# A nanobody against the helical face of a DUF86 protein

A protein surface that mixes hydrocarbon with charge poses a double problem. A binder must cover the nonpolar patches while compensating any charged group that it strips of water. The site considered here, on a DUF86 domain-containing protein from Bacteroidales, is such a surface, made of helices and adjoining loops. The binder is a 122-residue nanobody. All structures and changes in binding described below come from computation, not experiment.

Target sequence: MKDDRPYIDHILQAITKIRKYTENLTREEFENDELIQDAVIRNIEIIGEATKNLSKEFRKIHSNVPWRAMSGMRDKLIHDYVGIDFDVVWETIKEDMPILEDALKDL

Starting nanobody: QVQLVESGGGLVQPGGSLRLSCAASGFTISSPIMGWYRQAPGKQRELVARFLPRGGNKYADSVKGRFTISGDNAKNTVYLQMNSLKPEDTAVYYCNAATASNPYSFRLVSYWGQGTQVTVSS

Folding the sequences together gives this model.
């Protein structure tokens, strides 16, 4: 039997790290801190990759979770040609991640 | 087009009860994650409860044990049963629905109801 729990734990850990890295920053401070930016982007990649490893059955059972948005997060943020839009990254952190964390916390 | 229809607010005495309802429609990609927020005068909007049908619902600490969120995910409808109401619960209550706006969007989009006033006063 395939176990989806480790991937959920990885996603939650990544969200927790992103929140810790940014909880005391303003948007301007985040946009000017390349080290924090890199750390955030790495954890967004972890979220996307771990989401892709979840079983189809698990995703169907929990269909209220926006799995497709989560799995595409890295690809949409990191366009091959244009680079990263850190305004959008900031909004994702502050507005979306609390909702995602709640949806995942007790699965 | 997305629509949120709220009802159930009003004036009630301390210790009383109210039941808020919100029905969401127009979502084509996935069922939204729904919840209730509130905003008192001069304060920031805060989460009250979030409906998580296959996990544990989330509640603000200030309402645990008094408020109960429930809903029907298939109908995109949530309810907030508010018992043992206190004057500090006085606020405008907003229904929220969050979802991906299209299958290629990585961001969630939040939709908000018009708000319904709850006033707890002698």
């Amino acid at each position: 039997m395939k176990d989806d729990r480790p991937y959920i734990d990885h996603i939650l850990q990544a969200i927790t790290k992103i929140r810790k890295y940014t909880e005391n920053l303003t948007r301007e401070e985040f946009e000017n801190d390349e080290l924090i930016q890199d750390a955030v982007i790495r954890n967004i990649e972890i979220i996307g990759e771990a989401t892709k490893n979840l079983s189809k059955e698990f995703r169907k059972i929990h269909s209220n979770v926006p799995w497709r948005a989560m799995s595409g997060m890295r690809d949409k943020l990191i366009h091959d040609y244009v680079g990263i839009d850190f305004d959008v990254v900031w909004e994702t952190i502050k507005e979306d991640m609390p909702i995602l964390e709640d949806a995942l916390k007790d699965l | 087009q997305v629509q949120l229809v709220e009802s159930g607010g009003g004036l009630v005495q301390p210790g009383g009860s109210l039941r808020l309802s919100c029905a969401a429609s127009g979502f084509t990609i996935s069922s939204p994650i729904m919840g209730w927020y509130r905003q008192a005068p001069g304060k920031q909007r805060e989460l009250v409860a979030r409906f998580l049908p296959r996990g544990g619902n989330k509640y603000a600490d200030s309402v645990k044990g008094r408020f109960t969120i429930s809903g029907d995910n298939a109908k995109n409808t949530v309810y907030l049963q508010m018992n043992s109401l206190k004057p500090e619960d006085t606020a405008v209550y907003y229904c929220n629905a969050a979802t991906a706006s299209n299958p290629y969007s990585f961001r969630l989009v939040s939709y908000w109801g018009q708000g319904t006033q709850v006033t707890v006063s002698s």

Both chains are numbered sequentially, without an antibody numbering scheme. Each step makes substitutions in the working design, the best binder so far, and is judged against it.

## CDR3 and the helices

In the starting model, the binder's CDR3 loop lays F106, R107 and L108 across the target's helices. From CDR2, R50 and K58 form salt bridges with target D102.

Under S30→G and L108→R, the predicted affinity falls steeply. Binder S30 only grazes target S63, but L108 nestles against target P66, D96, I99 and L100, its backbone hydrogen-bonded to D96. The variant has no reliable pose. A charge in this largely nonpolar spot is the likely cost, although glycine may also loosen CDR1.

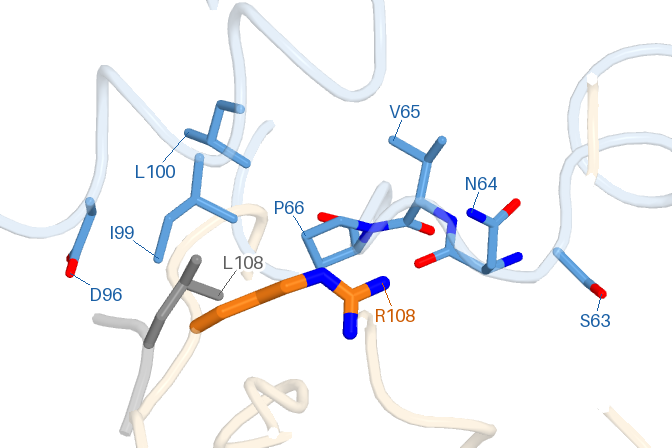
L108→R, overlaid on the earlier pose near target P66, D96, I99 and L100, with the old side chain gray, the new one orange and target residues blue. The close-ups each come from a single predicted structure, whose polar contacts are dashed; a bond that most other predictions lack is treated as absent in the text.

Should the binder carry R54→G and F106→L, its affinity is expected to drop sharply. Binder R54 lies against target I61 and H62 and hydrogen-bonds to the I61 backbone, while F106 rests on target M73, K76, L77 and V88. Leucine keeps the nonpolar character but lacks the ring's broad face. The variant's placement is uncertain, and this step alone cannot divide the blame.

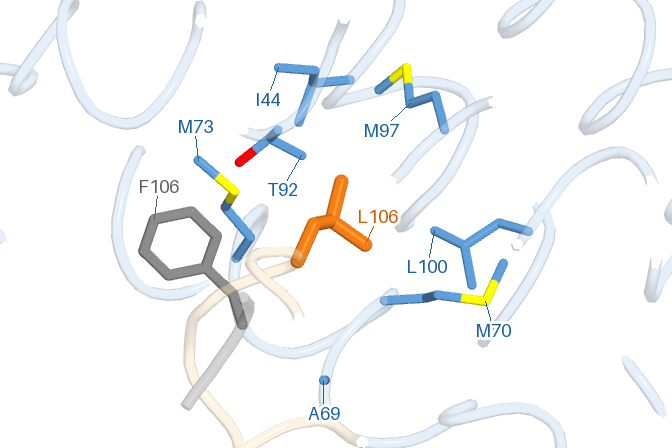
F106→L, shown with target residues including A69, M70, M73 and T92.

Binding affinity following G55→A, F106→M and R107→K is computed to be lower. Binder G55 scarcely reaches target D106. R107, however, lies along target V88, E91 and T92, hydrogen-bonds to T92 and forms salt bridges with E91, E95 and D96. Lysine lacks arginine's forked guanidinium group, and methionine again removes the ring. Either could matter, but no dependable pose emerges. The starting sequence remains the working design.

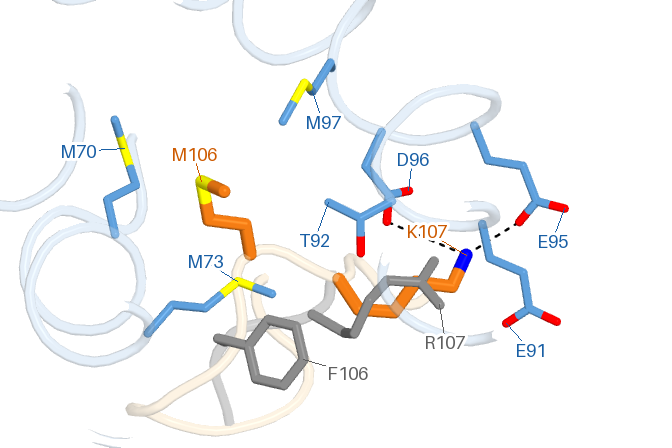
F106→M and R107→K, with target M70, M73, E91, T92, E95 and D96.

## The rim and its neighboring contacts

Applied to this binder, P32→Y with R54→G is predicted to be beneficial. Binder P32 has no steady partner, and Y32 merely brushes target N64. Glycine gives up R54's hold on target I61 and H62. Meanwhile, the backbone of binder S30 gains hydrogen bonds to target S63 and N64, although binder Y104 loses its backbone bond to target K76 and L108 leaves target P66. The gain may come from CDR1 settling against the target loop. Because R54→G is tolerated here, suspicion for the earlier loss shifts toward F106→L. Both substitutions enter the working design.

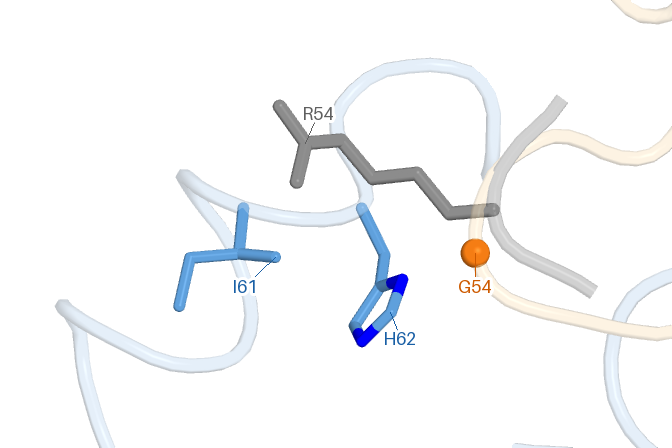
R54→G beside target I61 and H62.

Under Y104→L and L108→Q, the modelled affinity declines greatly. Binder Y104 now only skims target G72, M73 and K76, whereas L108 still presses on target D96 and I99. No trustworthy pose results. Glutamine, like arginine before it, brings a polar group to a place that appears to prefer hydrocarbon, though the lost tyrosine may contribute.

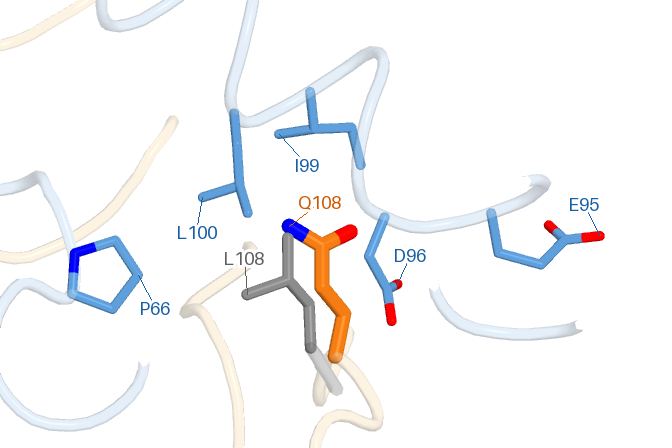
L108→Q, overlaid on the earlier pose among target P66, D96, I99 and L100.

Should the binder carry S31→G and K58→Y, its predicted affinity will fall a long way. Binder S31 is in slight contact with target S63 and N64. K58 pairs with target D102, despite the like charge of target K105 nearby. Tyrosine cannot supply that salt bridge, and glycine adds flexibility, but the variant is placed too uncertainly to tell which matters.

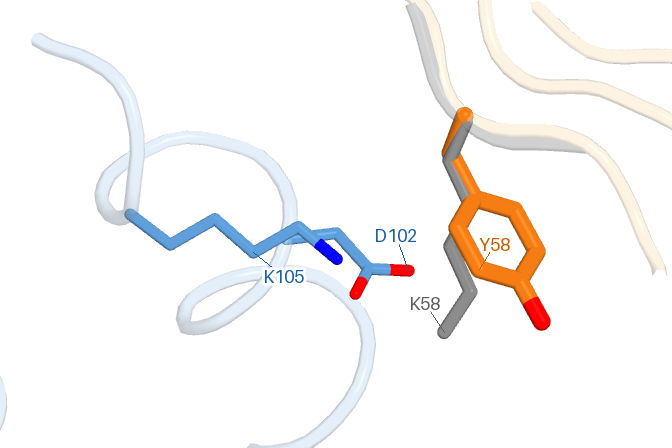
K58→Y, overlaid on the earlier pose beside target D102 and K105.

## The acidic patch

Binding affinity following Y32→R and R107→K is predicted to be much lower. Binder Y32 has only its light touch on target N64 to lose, while R107 bridges target E91 and D96 and lies against V88 and T92. The model finds no settled arrangement. Lysine at 107 is the feature shared with an earlier loss, suggesting that charge alone is insufficient there.

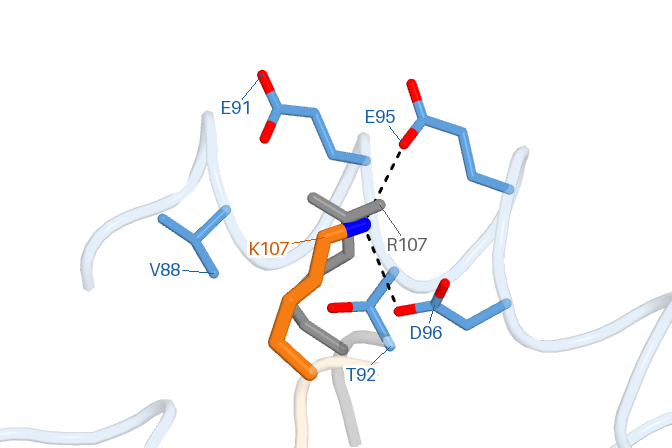
R107→K among target V88, E91, T92, E95 and D96.

Applied together, K58→R, S105→E and R107→K are predicted to be strongly detrimental. Here the new contacts can be read. Binder R58 keeps the salt bridge to target D102, and position 105 trades a faint contact with target A69 for one with K76. Binder K107 pairs with target E95 and D96 but abandons V88, E91 and T92, while binder F106 picks up target D96 and L100. Arginine's value thus seems to lie in combining charge pairing with close packing.

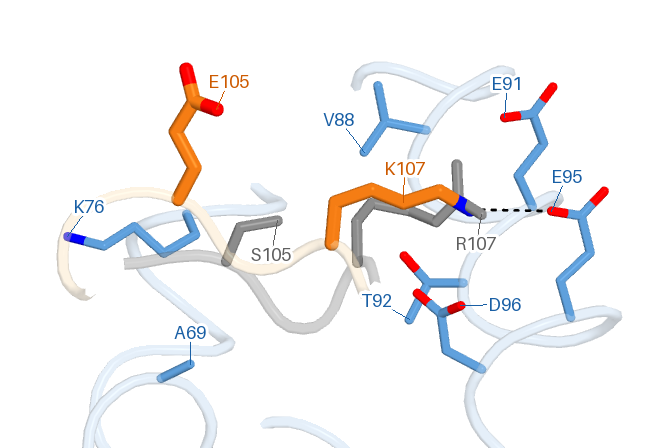
R107→K and S105→E, with target A69, K76, V88, E91, T92, E95 and D96.

Under F106→V and R107→N, the computed affinity moves far downward. In this model of the working design, binder F106 reaches toward target I44, I47, A69, M70, M73, T92 and M97, so the ring's exact seat is uncertain, though consistently rather nonpolar. Valine is too short to cover as much, and asparagine cannot replace R107's salt bridges. The variant has no convincing pose, and the working design stands.

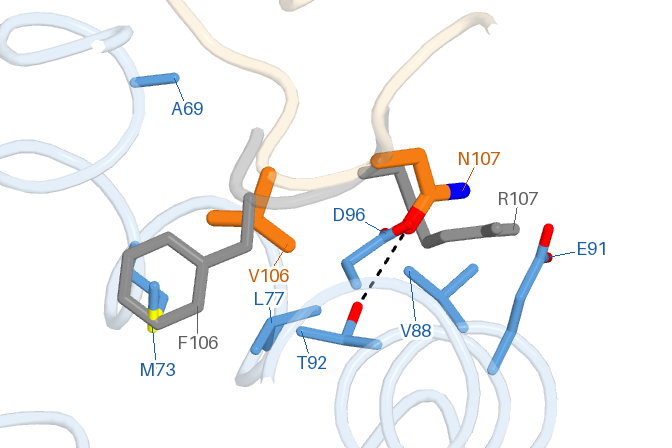
F106→V and R107→N, with target M73, L77, V88, E91, T92 and D96.

## The polar loop and the nonpolar patches

Should the binder carry S31→N and S110→Q, its affinity is expected to rise. Binder N31 turns serine's glancing contact into a hydrogen bond with target S63, a natural role for an amide at a polar edge. Q110 just reaches target E95 and I99, where serine has no steady contact, and binder L108 regains target P66. The hydrogen bond is a plausible source of the gain, and both substitutions are retained.

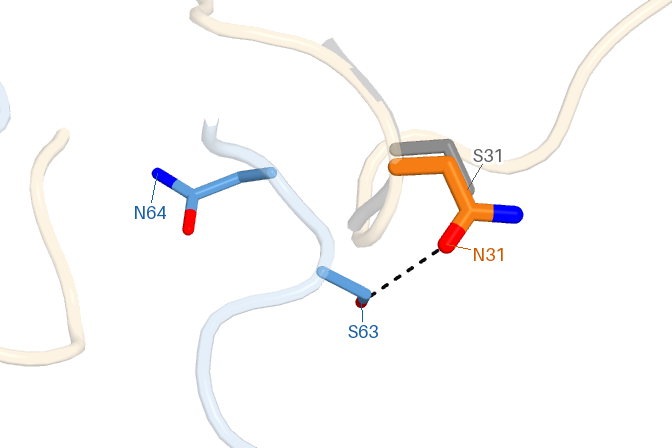
S31→N beside target S63 and N64.

Binding affinity following F106→I and Q110→S is modelled as lower. Binder F106 covers target M73, K76, V88 and T92, but isoleucine keeps only M73 and V88. Serine withdraws the light contacts of Q110, and binder A98 loses touch with target I99. The shrunken footprint at 106 fits a need for a broad side chain, although the reversal at 110 may share the cost.

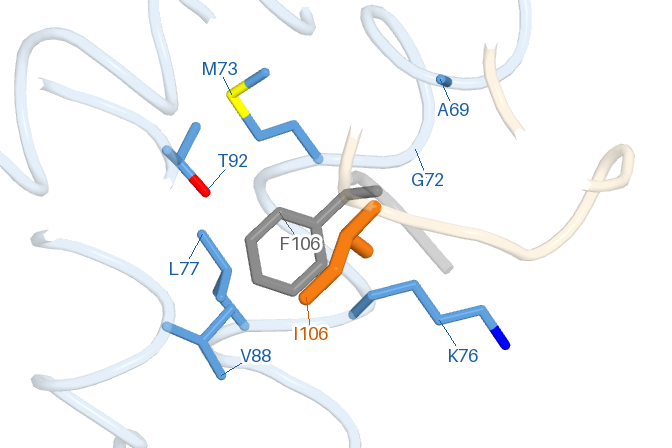
F106→I among target M73, K76, L77, V88 and T92.

Applied to the working design, A98→V, S101→A and N102→S are predicted to help binding. Binder V98 meets target I99, as alanine does, but offers more hydrocarbon. Position 101 has no lasting contact before or after, and binder S102 newly grazes target R68. A snugger fit on I99 is possible, but the contacts do not clearly explain the gain. All three are carried forward.

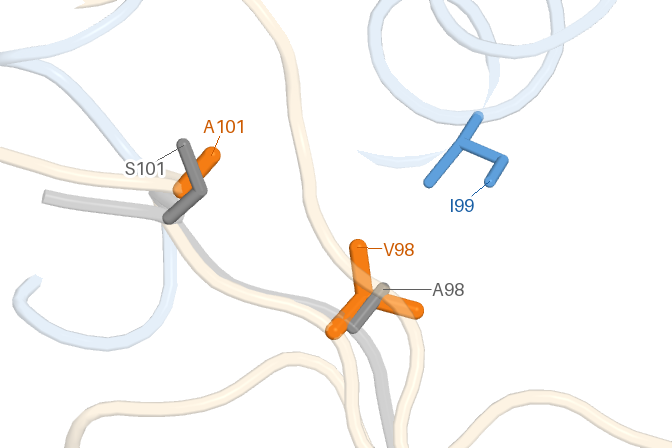
A98→V and S101→A, shown with target I99.

Under R50→K, K58→N and Q110→F, the expected affinity drops heavily. Binder R50 lies on target I99 and joins K58 in pairing with target D102. The substitutions alter one of these cations, remove the other and put a bulky ring in place of the lightly engaged Q110. Weaker pairing with D102 is a reasonable inference, though the variant cannot be positioned reliably.

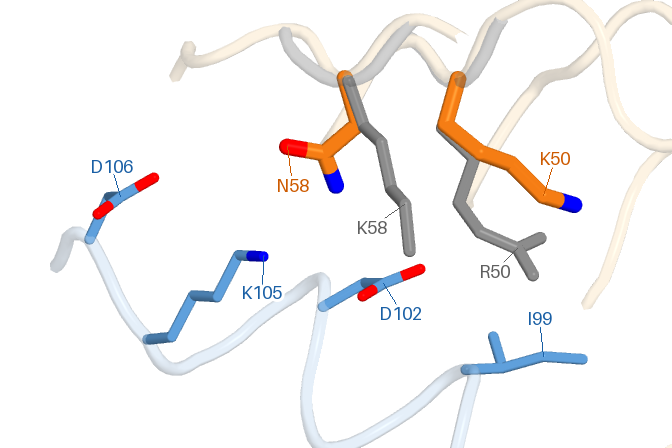
R50→K and K58→N, overlaid on the earlier pose near target I99, D102, K105 and D106.

## CDR1 and CDR3 at the ends of the site

Should the binder carry Y32→H and S102→P, its predicted affinity will hold roughly steady. Binder H32 brushes target N64 much as tyrosine does, and proline gives up only a marginal contact with target R68. Little changes at the interface, and the working design keeps Y32 and S102.

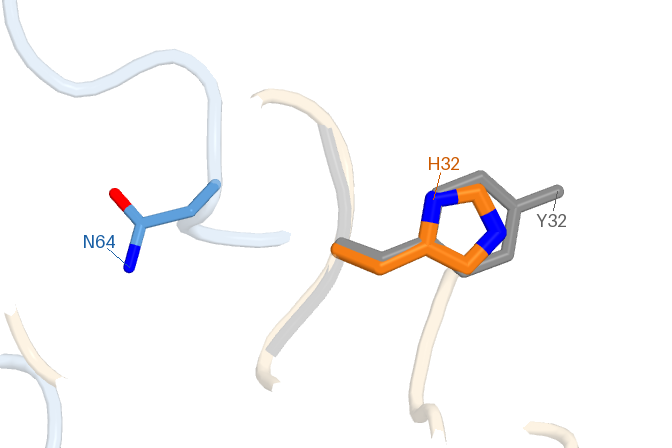
Y32→H beside target N64.

Binding affinity following F106→Y and V109→K is computed to be higher. Binder Y106 preserves the ring's contacts with target M73, K76, L77, V88 and T92 and adds G72. Binder R107 no longer packs against target D96, and position 109 has no steady contact as either residue. Wider aromatic coverage may explain the gain, though the added positive charge could also suit this acidic region. Both substitutions join the working design.

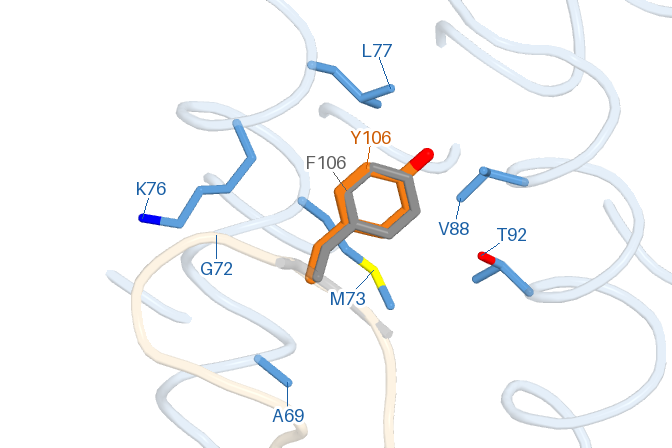
F106→Y among target G72, M73, K76, L77, V88 and T92.

Applied to this binder, N31→D with Y32→E is predicted to be very harmful. Binder N31 hydrogen-bonds to target S63, and Y32 lightly meets N64. Aspartate lacks the amide's hydrogen-bond donor, and two adjacent carboxylates are costly to desolvate against an uncharged stretch of loop. With no credible pose, this explanation stays tentative, and the pair is not kept.

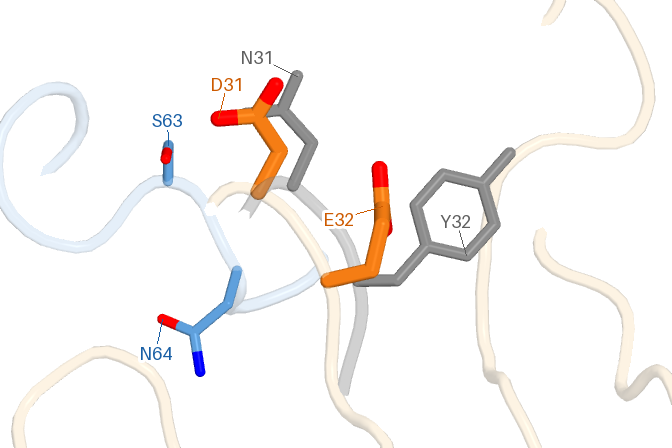
N31→D and Y32→E, overlaid on the earlier pose beside target S63 and N64.

## What the site asks of a binder

The best design overall carries S31→N, P32→Y, R54→G, A98→V, S101→A, N102→S, F106→Y, V109→K and S110→Q. It is predicted to bind far better than the start, and its interface is modelled with confidence.

Final nanobody: QVQLVESGGGLVQPGGSLRLSCAASGFTISNYIMGWYRQAPGKQRELVARFLPGGGNKYADSVKGRFTISGDNAKNTVYLQMNSLKPEDTAVYYCNAVTAASPYSYRLKQYWGQGTQVTVSS

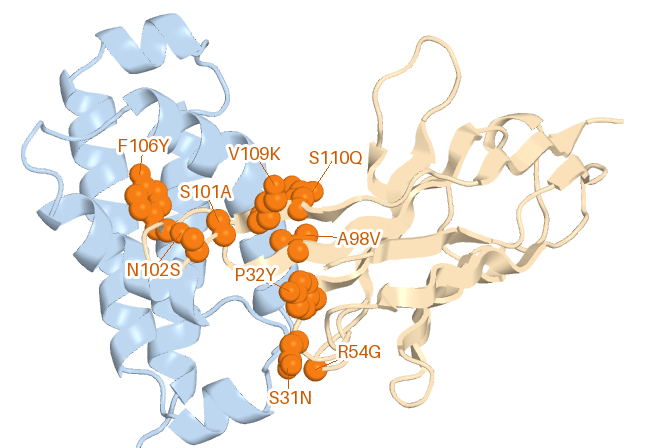
The whole final complex, with the target pale blue, the binder pale orange and side chains that differ from the start as orange spheres.

The predictions favor three adjacent anchors in the binder's CDR3: an aromatic ring at 106 over target M73, L77 and V88, arginine at 107 facing target E91, E95 and D96, and leucine at 108 against target P66, I99 and L100. Around them, the favored design keeps binder R50 and K58 paired with target D102, and nonpolar I33 and V98 on target I99. The target's S63–N64 loop is met by neutral hydrogen bonds from the binder's S30 backbone and N31.

The predictions disfavor aliphatic residues at binder position 106, lysine or asparagine at 107, polar residues at 108, loss of the cation at 58, and acidic residues together at 31 and 32. Since every step combines substitutions, these preferences are inferences, firmest where several variants agree.